The target is a YhcH/YjgK/YiaL family protein from Coriobacteriia.

Target sequence: MIKDHISNAARYAGLPEGFQQALAFLQRDDLGSLECGRVDIAEGVFANIASYEPVPQDRKQYEQHFEYADVQFVVEGSEFLIEAPCDPDDYRDQALEGDCALCDDPGSVPSIVHLQAGTFAIVWPGEAHKPGLSDGLFRGTVKKVVVKVRV

Starting minibinder sequence: SDERGKELLQRQVFAGGQISDTVQADAISGPERLTPAQRARLREIAERLRDDPELRPVYEFLMRRLQ

Predicted structure:
Amino acid sequence: MIKDHISNAARYAGLPEGFQQALAFLQRDDLGSLECGRVDIAEGVFANIASYEPVPQDRKQYEQHFEYADVQFVVEGSEFLIEAPCDPDDYRDQALEGDCALCDDPGSVPSIVHLQAGTFAIVWPGEAHKPGLSDGLFRGTVKKVVVKVRV
Amino acid sequence: SDERGKELLQRQVFAGGQISDTVQADAISGPERLTPAQRARLREIAERLRDDPELRPVYEFLMRRLQ
């Protein structure tokens, strides 16, 4: 997992082209005005745009992906994302439609990432994560963009 | 209402019925992108929410989108 501010996007120029397209999309001036739903960016690169109030972590399950990496970005508000190492093959038979599998708890010690406005995280395939969590500080609606990059 | 159902869907807090953020996004902005399997999964989730007073707006939103 990578976490950084979007102003540091140039650090990641060595990543595959899909991540360059993702980081460029996240730098759009009109990003905050895009409607919720899916936006196609390029072959194997698209954005999921959502708005929601963050919730306590016990209201959500860990999820993971197998084909796409996530570039998770907060436009407005703040939230926690937690990540726990797992063996992705333990959950492949639990896969849902849309490149997703759910798990209750991987059993490993989690990492906590604070995503604020302008912050992104790259979540690799096989990393069990739980986004959209209340940080106990922000009250209101988070505007969230998740760019999916096929790896 | 559609707006309330859409907002609750985006929170993805459905016990045992969560969908991927991609399938969620397609349900909102482009339901024609959904495969038959994805539609069936969304209907299954919607039916579990039908009798939940708090989450019934998600059921109504999904059933309208999946017609």
């Amino acid at each position: 997992m990578i976490k950084d501010h979007i102003s540091n996007a140039a650090r990641y120029a060595g990543l595959p082209e899909g991540f360059q397209q993702a980081l460029a999309f996240l730098q759009r001036d009109d990003l905050g005005s895009l409607e919720c739903g899916r936006v196609d960016i390029a072959e194997g690169v698209f954005a999921n745009i959502a708005s929601y109030e963050p919730v306590p972590q016990d209201r959500k399950q860990y999820e993971q992906h197998f084909e796409y990496a996530d570039v998770q970005f907060v436009v407005e508000g703040s939230e926690f994302l937690i990540e726990a190492p797992c063996d992705p093959d333990d959950y492949r038979d639990q896969a849902l439609e849309g490149d997703c599998a759910l798990c209750d708890d991987p059993g490993s010690v989690p990492s906590i990432v604070h995503l604020q406005a302008g912050t992104f995280a790259i979540v690799w395939p096989g990393e069990a994560h739980k986004p959209g969590l209340s940080d106990g500080l922000f009250r209101g609606t988070v505007k969230k963009v998740v760019v999916k990059v096929r790896v | 209402s559609d707006e309330r159902g859409k907002e609750l869907l985006q929170r993805q807090v459905f016990a045992g019925g969560q969908i991927s953020d991609t399938v969620q996004a397609d349900a909102i902005s482009g339901p024609e992108r959904l495969t038959p399997a994805q539609r069936a999964r969304l209907r299954e989730i919607a039916e579990r929410l039908r009798d939940d007073p708090e989450l019934r707006p998600v059921y109504e939103f999904l059933m309208r989108r999946l017609q």

Every structure and binding effect described here is a computational prediction rather than a measurement.

## Variant 1: R33->K

It would seem that R33->K leaves predicted affinity far lower than in the starting design, our first reference. R33, in a binder loop, forms a salt bridge with target D40 and lies against target R38 despite their like charges. With lysine, the binder cannot be placed reliably. The charge is conserved, so arginine's reach or flat guanidinium group probably matters.

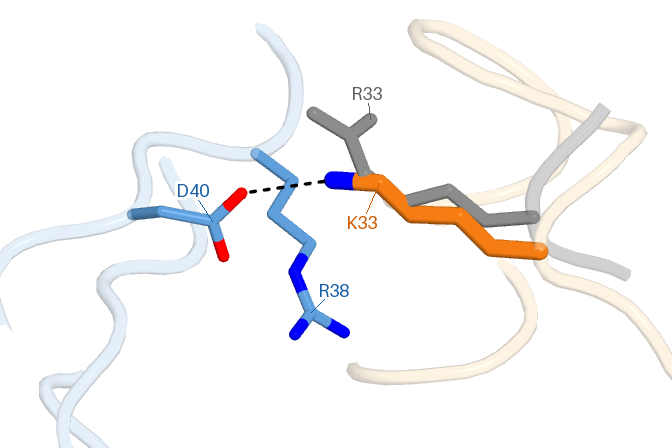
R33->K beside target R38 and D40, with the old side chain gray, the new one orange and target residues blue. In every panel, a dashed line is a polar contact in that particular model; the text follows the consensus of the predictions, so the two can differ.

## Variant 2: R11->I

Should R11->I be made, recognition of the target is expected to deteriorate sharply. R11, in the binder's first helix, rests against target E53 and forms a salt bridge with it. Isoleucine cannot pair with that charge, and no convincing complex emerges, although the bridge need not be the whole explanation.

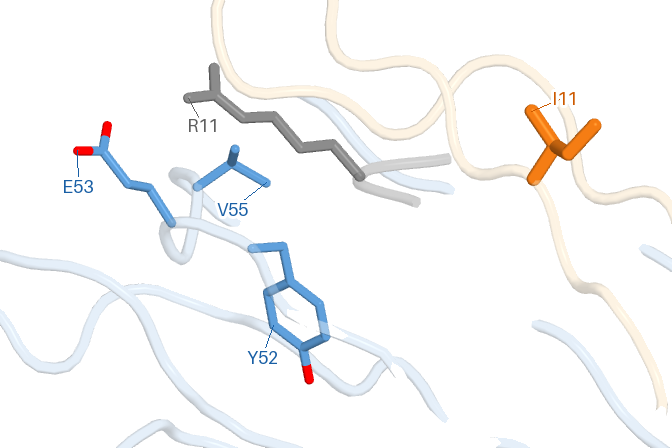
R11->I overlaid on the reference pose, with target Y52, E53 and V55.

## Variant 3: D21->S/A25->G

Under D21->S/A25->G, modelled binding is much worse. In the binder's second helix, D21 hydrogen-bonds to target N48 and pairs with target K148, while A25 fits against target G37, R38 and N48. Serine removes the charge, and glycine removes a methyl group and may loosen the helix. The binder's placement becomes uncertain, and neither substitution can be blamed alone.

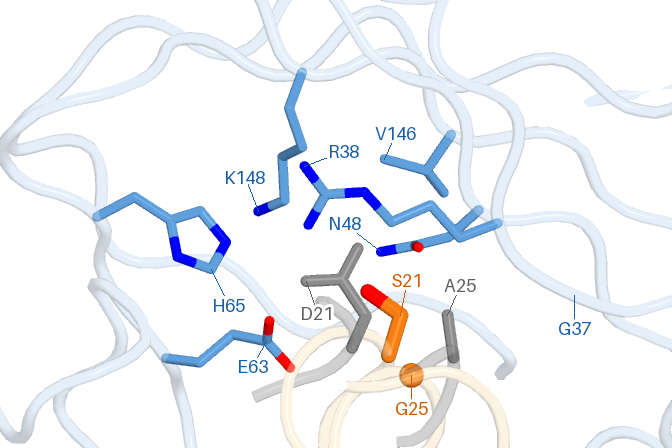
D21->S/A25->G with target residues including G37, R38, N48 and K148.

## Variant 4: Q10->Y

Once Q10->Y is introduced, the predicted interaction weakens greatly. Binder Q10, in the first helix, touches target C36 and A50 and hydrogen-bonds to the backbone of target S51. Tyrosine yields no dependable arrangement, perhaps because its rigid ring is too bulky so near the target strand.

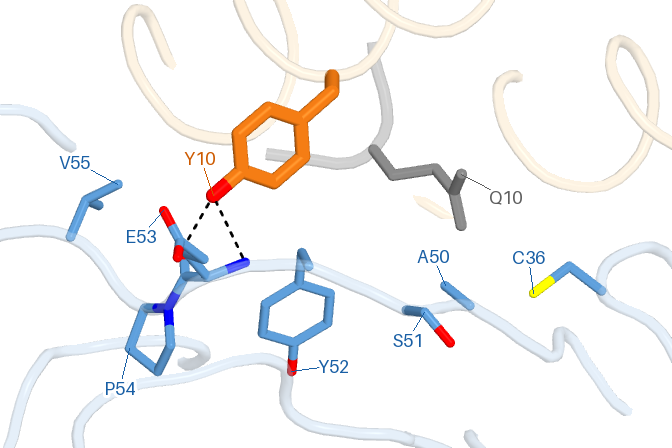
Q10->Y beside target C36 and the stretch from A50 to V55.

## Variant 5: D21->T

Once D21->T is made, the binder is expected to grip the target far more loosely than the reference does. Removing this charge could ease repulsion from target E63 and D70, but it forfeits the salt bridge to target K148. No clear binding mode remains, suggesting that aspartate gives more than it costs. Threonine's branching may also strain the helix.

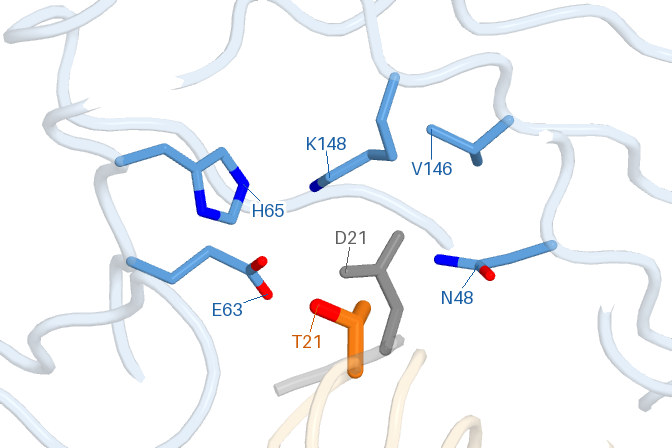
D21->T overlaid on the reference pose, with target N48, E63, H65, V146 and K148.

## Variant 6: Q24->Y/D26->N

Q24->Y/D26->N would seem to leave predicted affinity much higher. In the second helix, binder Q24 only grazes target A50, whereas tyrosine settles against it. At position 26, a salt bridge to target R38 becomes a hydrogen bond. Binder F14 also gains packing against target A50 and Y52, and binder D21 against target N48, while binder Q10 and S29 lose theirs against target A50 and G37, respectively.

Better aromatic cover of the nonpolar A50 is a plausible cause, but neither substitution is tested alone. Both carry forward in the new reference.

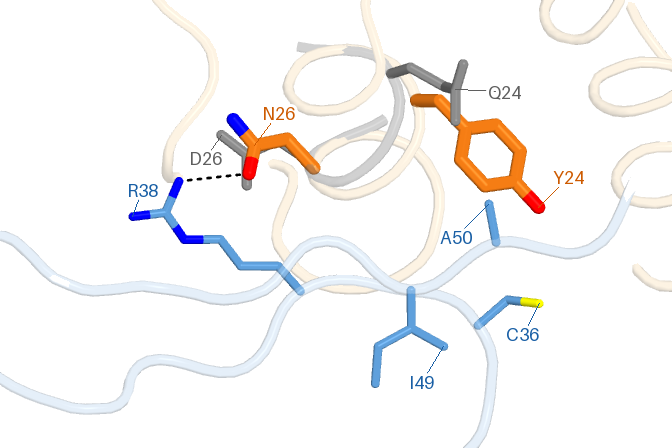
Q24->Y/D26->N with target C36, R38, I49 and A50.

## Variant 7: V23->S

Should V23->S be made, recognition is predicted to continue essentially unaltered. Valine, in the second helix, leans on target E97, and serine hydrogen-bonds to it instead. The trade appears roughly even, and the reference keeps V23.

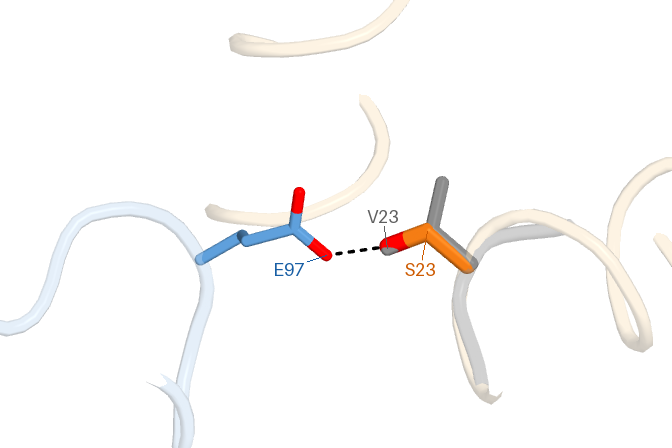
V23->S beside target E97.

## Variant 8: F14->V

Under F14->V, computed binding is far worse. The phenylalanine reaches from the first helix to target A50 and Y52, while valine makes no lasting contact. Binder Q10 and D21 also lose their hydrogen bonds to target S51 and N48, though binder I28 gains contact with target C36. The ring probably helps seat both helices.

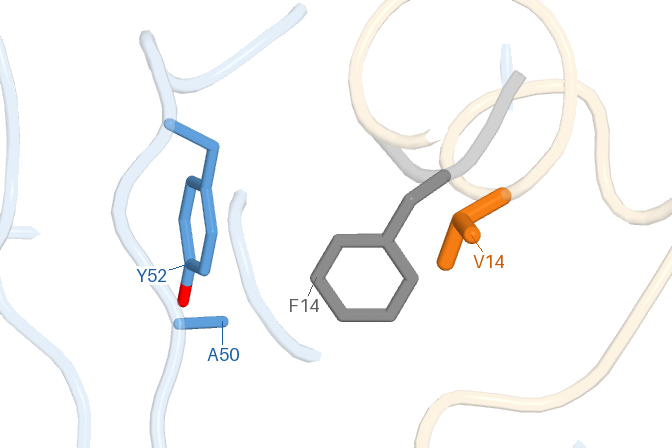
F14->V with target A50 and Y52.

## Variant 9: S29->N/R33->E

Once S29->N/R33->E is introduced, the modelled interaction weakens severely. In the reference, S29 in the second helix hydrogen-bonds to the backbone of target R38, and loop residue R33 pairs with target D40. The variant has no trustworthy placement. Glutamate may repel D40 and asparagine may crowd the backbone, but their effects cannot be separated.

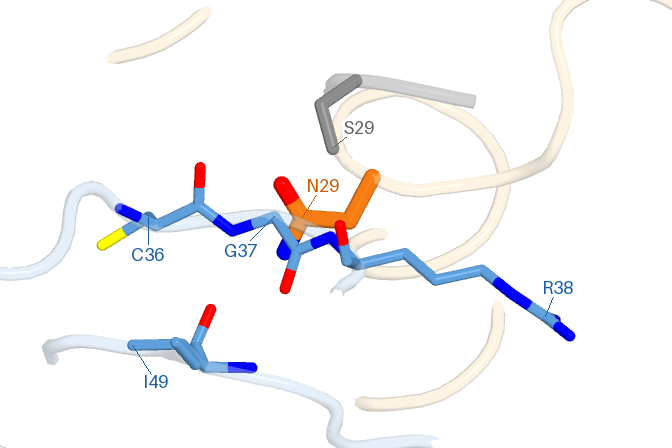
S29->N overlaid on the reference pose, with target C36, G37, R38 and I49.

## Variant 10: V23->H

Once V23->H is made, the binder is predicted to hold the target more loosely than the reference does. Histidine stays against target E97 and adds a hydrogen bond to its backbone, while binder I28 picks up target C36. These contacts do not explain the decline.

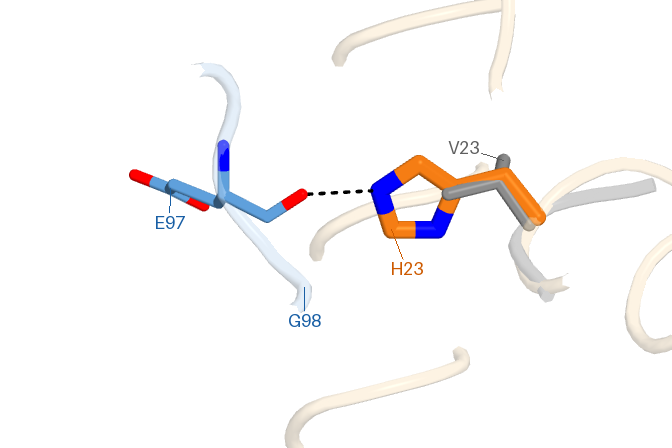
V23->H beside target E97 and G98.

## Variant 11: A25->L

It would seem that A25->L leaves computed affinity far lower. Leucine still meets target G37 and N48 but loses R38. Binder Q10, T22 and Y24 also lose their packing against target S51, F46 and A50, respectively. The larger side chain likely props the second helix away from a surface that alanine fits closely.

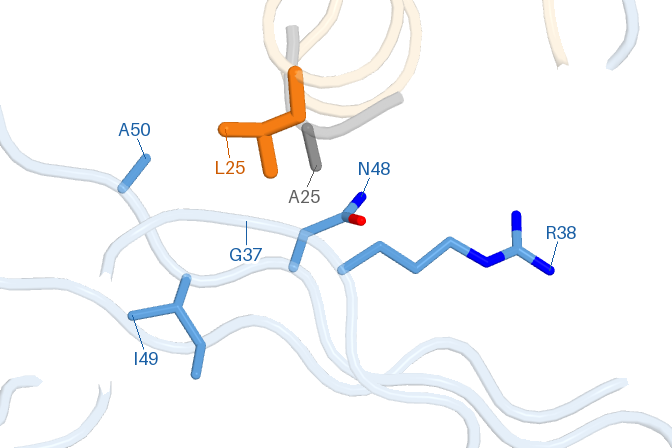
A25->L with target G37, R38, N48, I49 and A50.

## Variant 12: G30->A

Should G30->A be made, recognition of the target is expected to improve. This glycine, in the loop after the second helix, has no persistent partner, whereas alanine's methyl group rests on target R38. The added packing, and possibly a stiffer loop, may account for the gain. A30 joins the reference.

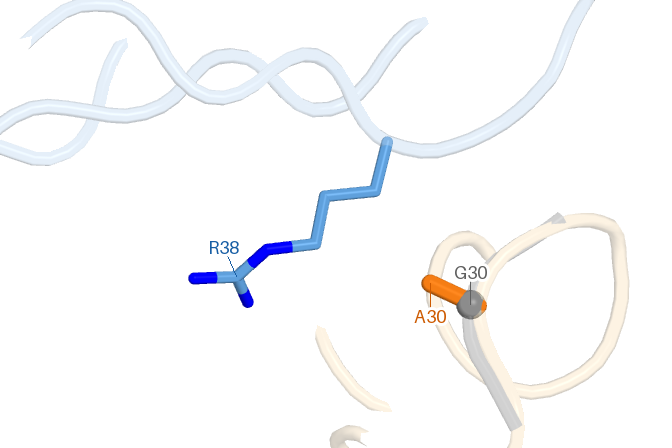
G30->A beside target R38.

## Variant 13: D21->H

Under D21->H, predicted binding is worse. Histidine lies against target N48, K144 and V146, but gives up the hydrogen bond to N48 and the salt bridge to target K148. Broader packing apparently cannot replace aspartate's polar interactions.

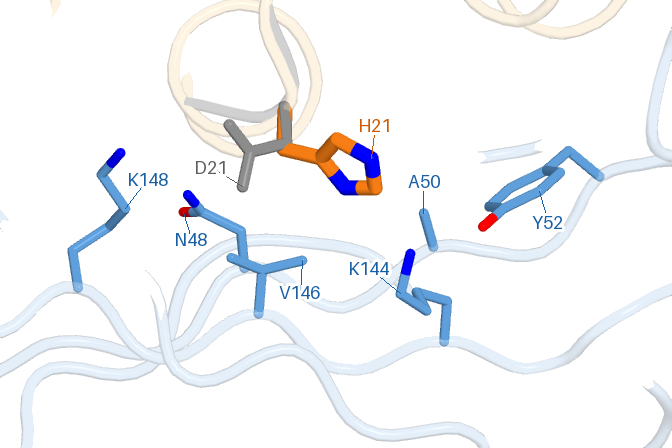
D21->H with target residues including N48, K144, V146 and K148.

## Variant 14: G16->Q/I19->R

Once G16->Q/I19->R is introduced, the computed interaction weakens greatly. Binder G16, in the first helix, skims target R59 and K60, and glutamine skims only R59. Loop residue I19 brushes target E97, but arginine finds no stable partner. The binder shifts: its F14 leaves target A50, and its Q10 trades packing on target S51 and Y52 for A50. Either substitution might cause this by reshaping the turn between the helices.

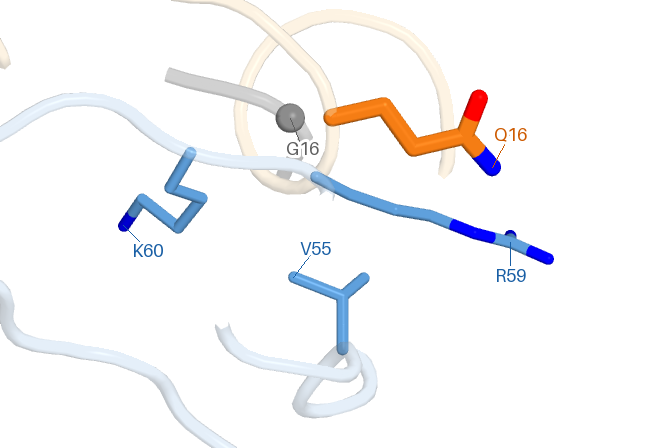
G16->Q with target V55, R59 and K60.

## Variant 15: Q10->S

Once Q10->S is made, the binder is expected to grip the target more tightly than the reference does. Serine keeps the hydrogen bond to the backbone of target S51 while shedding glutamine's packing against S51 and Y52. Taken with the tyrosine variant, this suggests that the position suits a compact polar group. S10 carries forward.

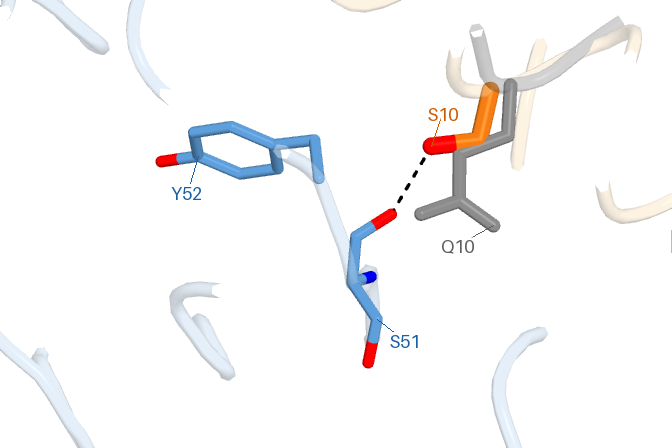
Q10->S beside target S51 and Y52.

## Variant 16: R11->I

On the updated reference, R11->I would seem to leave predicted affinity far lower. Here neither arginine nor isoleucine holds a steady target contact, so the E53 salt bridge cannot explain both tests of this substitution. Binder I28 loses contact with target C36, hinting at an indirect effect, but the cause remains unclear. R11 stays.

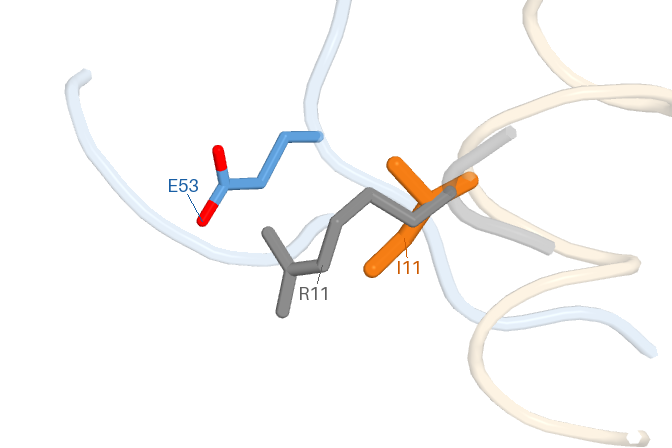
R11->I with target E53.

## The resulting design

The best design is variant 15, which carries Q10->S/Q24->Y/D26->N/G30->A. Its interface is modelled with confidence, and its predicted binding is far better than that of the starting design.

Final sequence: SDERGKELLSRQVFAGGQISDTVYANAISAPERLTPAQRARLREIAERLRDDPELRPVYEFLMRRLQ

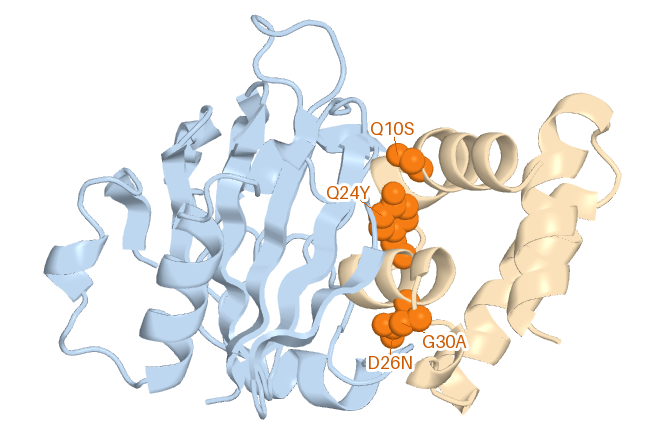
The final complex, with the target pale blue, the binder pale orange and side chains that differ from the start as orange spheres.

## What this target wants

The predictions favor a second helix seated closely on the target's strands. Binder D21 supplies a carboxylate for target N48 and K148, binder T22 meets target F46 and N48, and a small alanine at 25 fits over target G37. Aromatic side chains at binder positions 14 and 24 cover target A50, with F14 also reaching Y52, although Y24's benefit is seen only together with N26. A small polar residue at 10 suffices to bond to the backbone of target S51.

Around target R38, the favored binder offers hydrogen bonds from N26 and S29, a methyl group from A30, and an arginine at 33 that also reaches target D40. Binder position 23 accepts valine or serine, and position 11 prefers arginine to isoleucine even without a direct contact.

The predictions argue against bulk at binder positions 10 and 25, histidine at 23, lysine at 33, and losing the ring at 14 or the aspartate at 21. They also disfavor the pairs G16->Q/I19->R and S29->N/R33->E.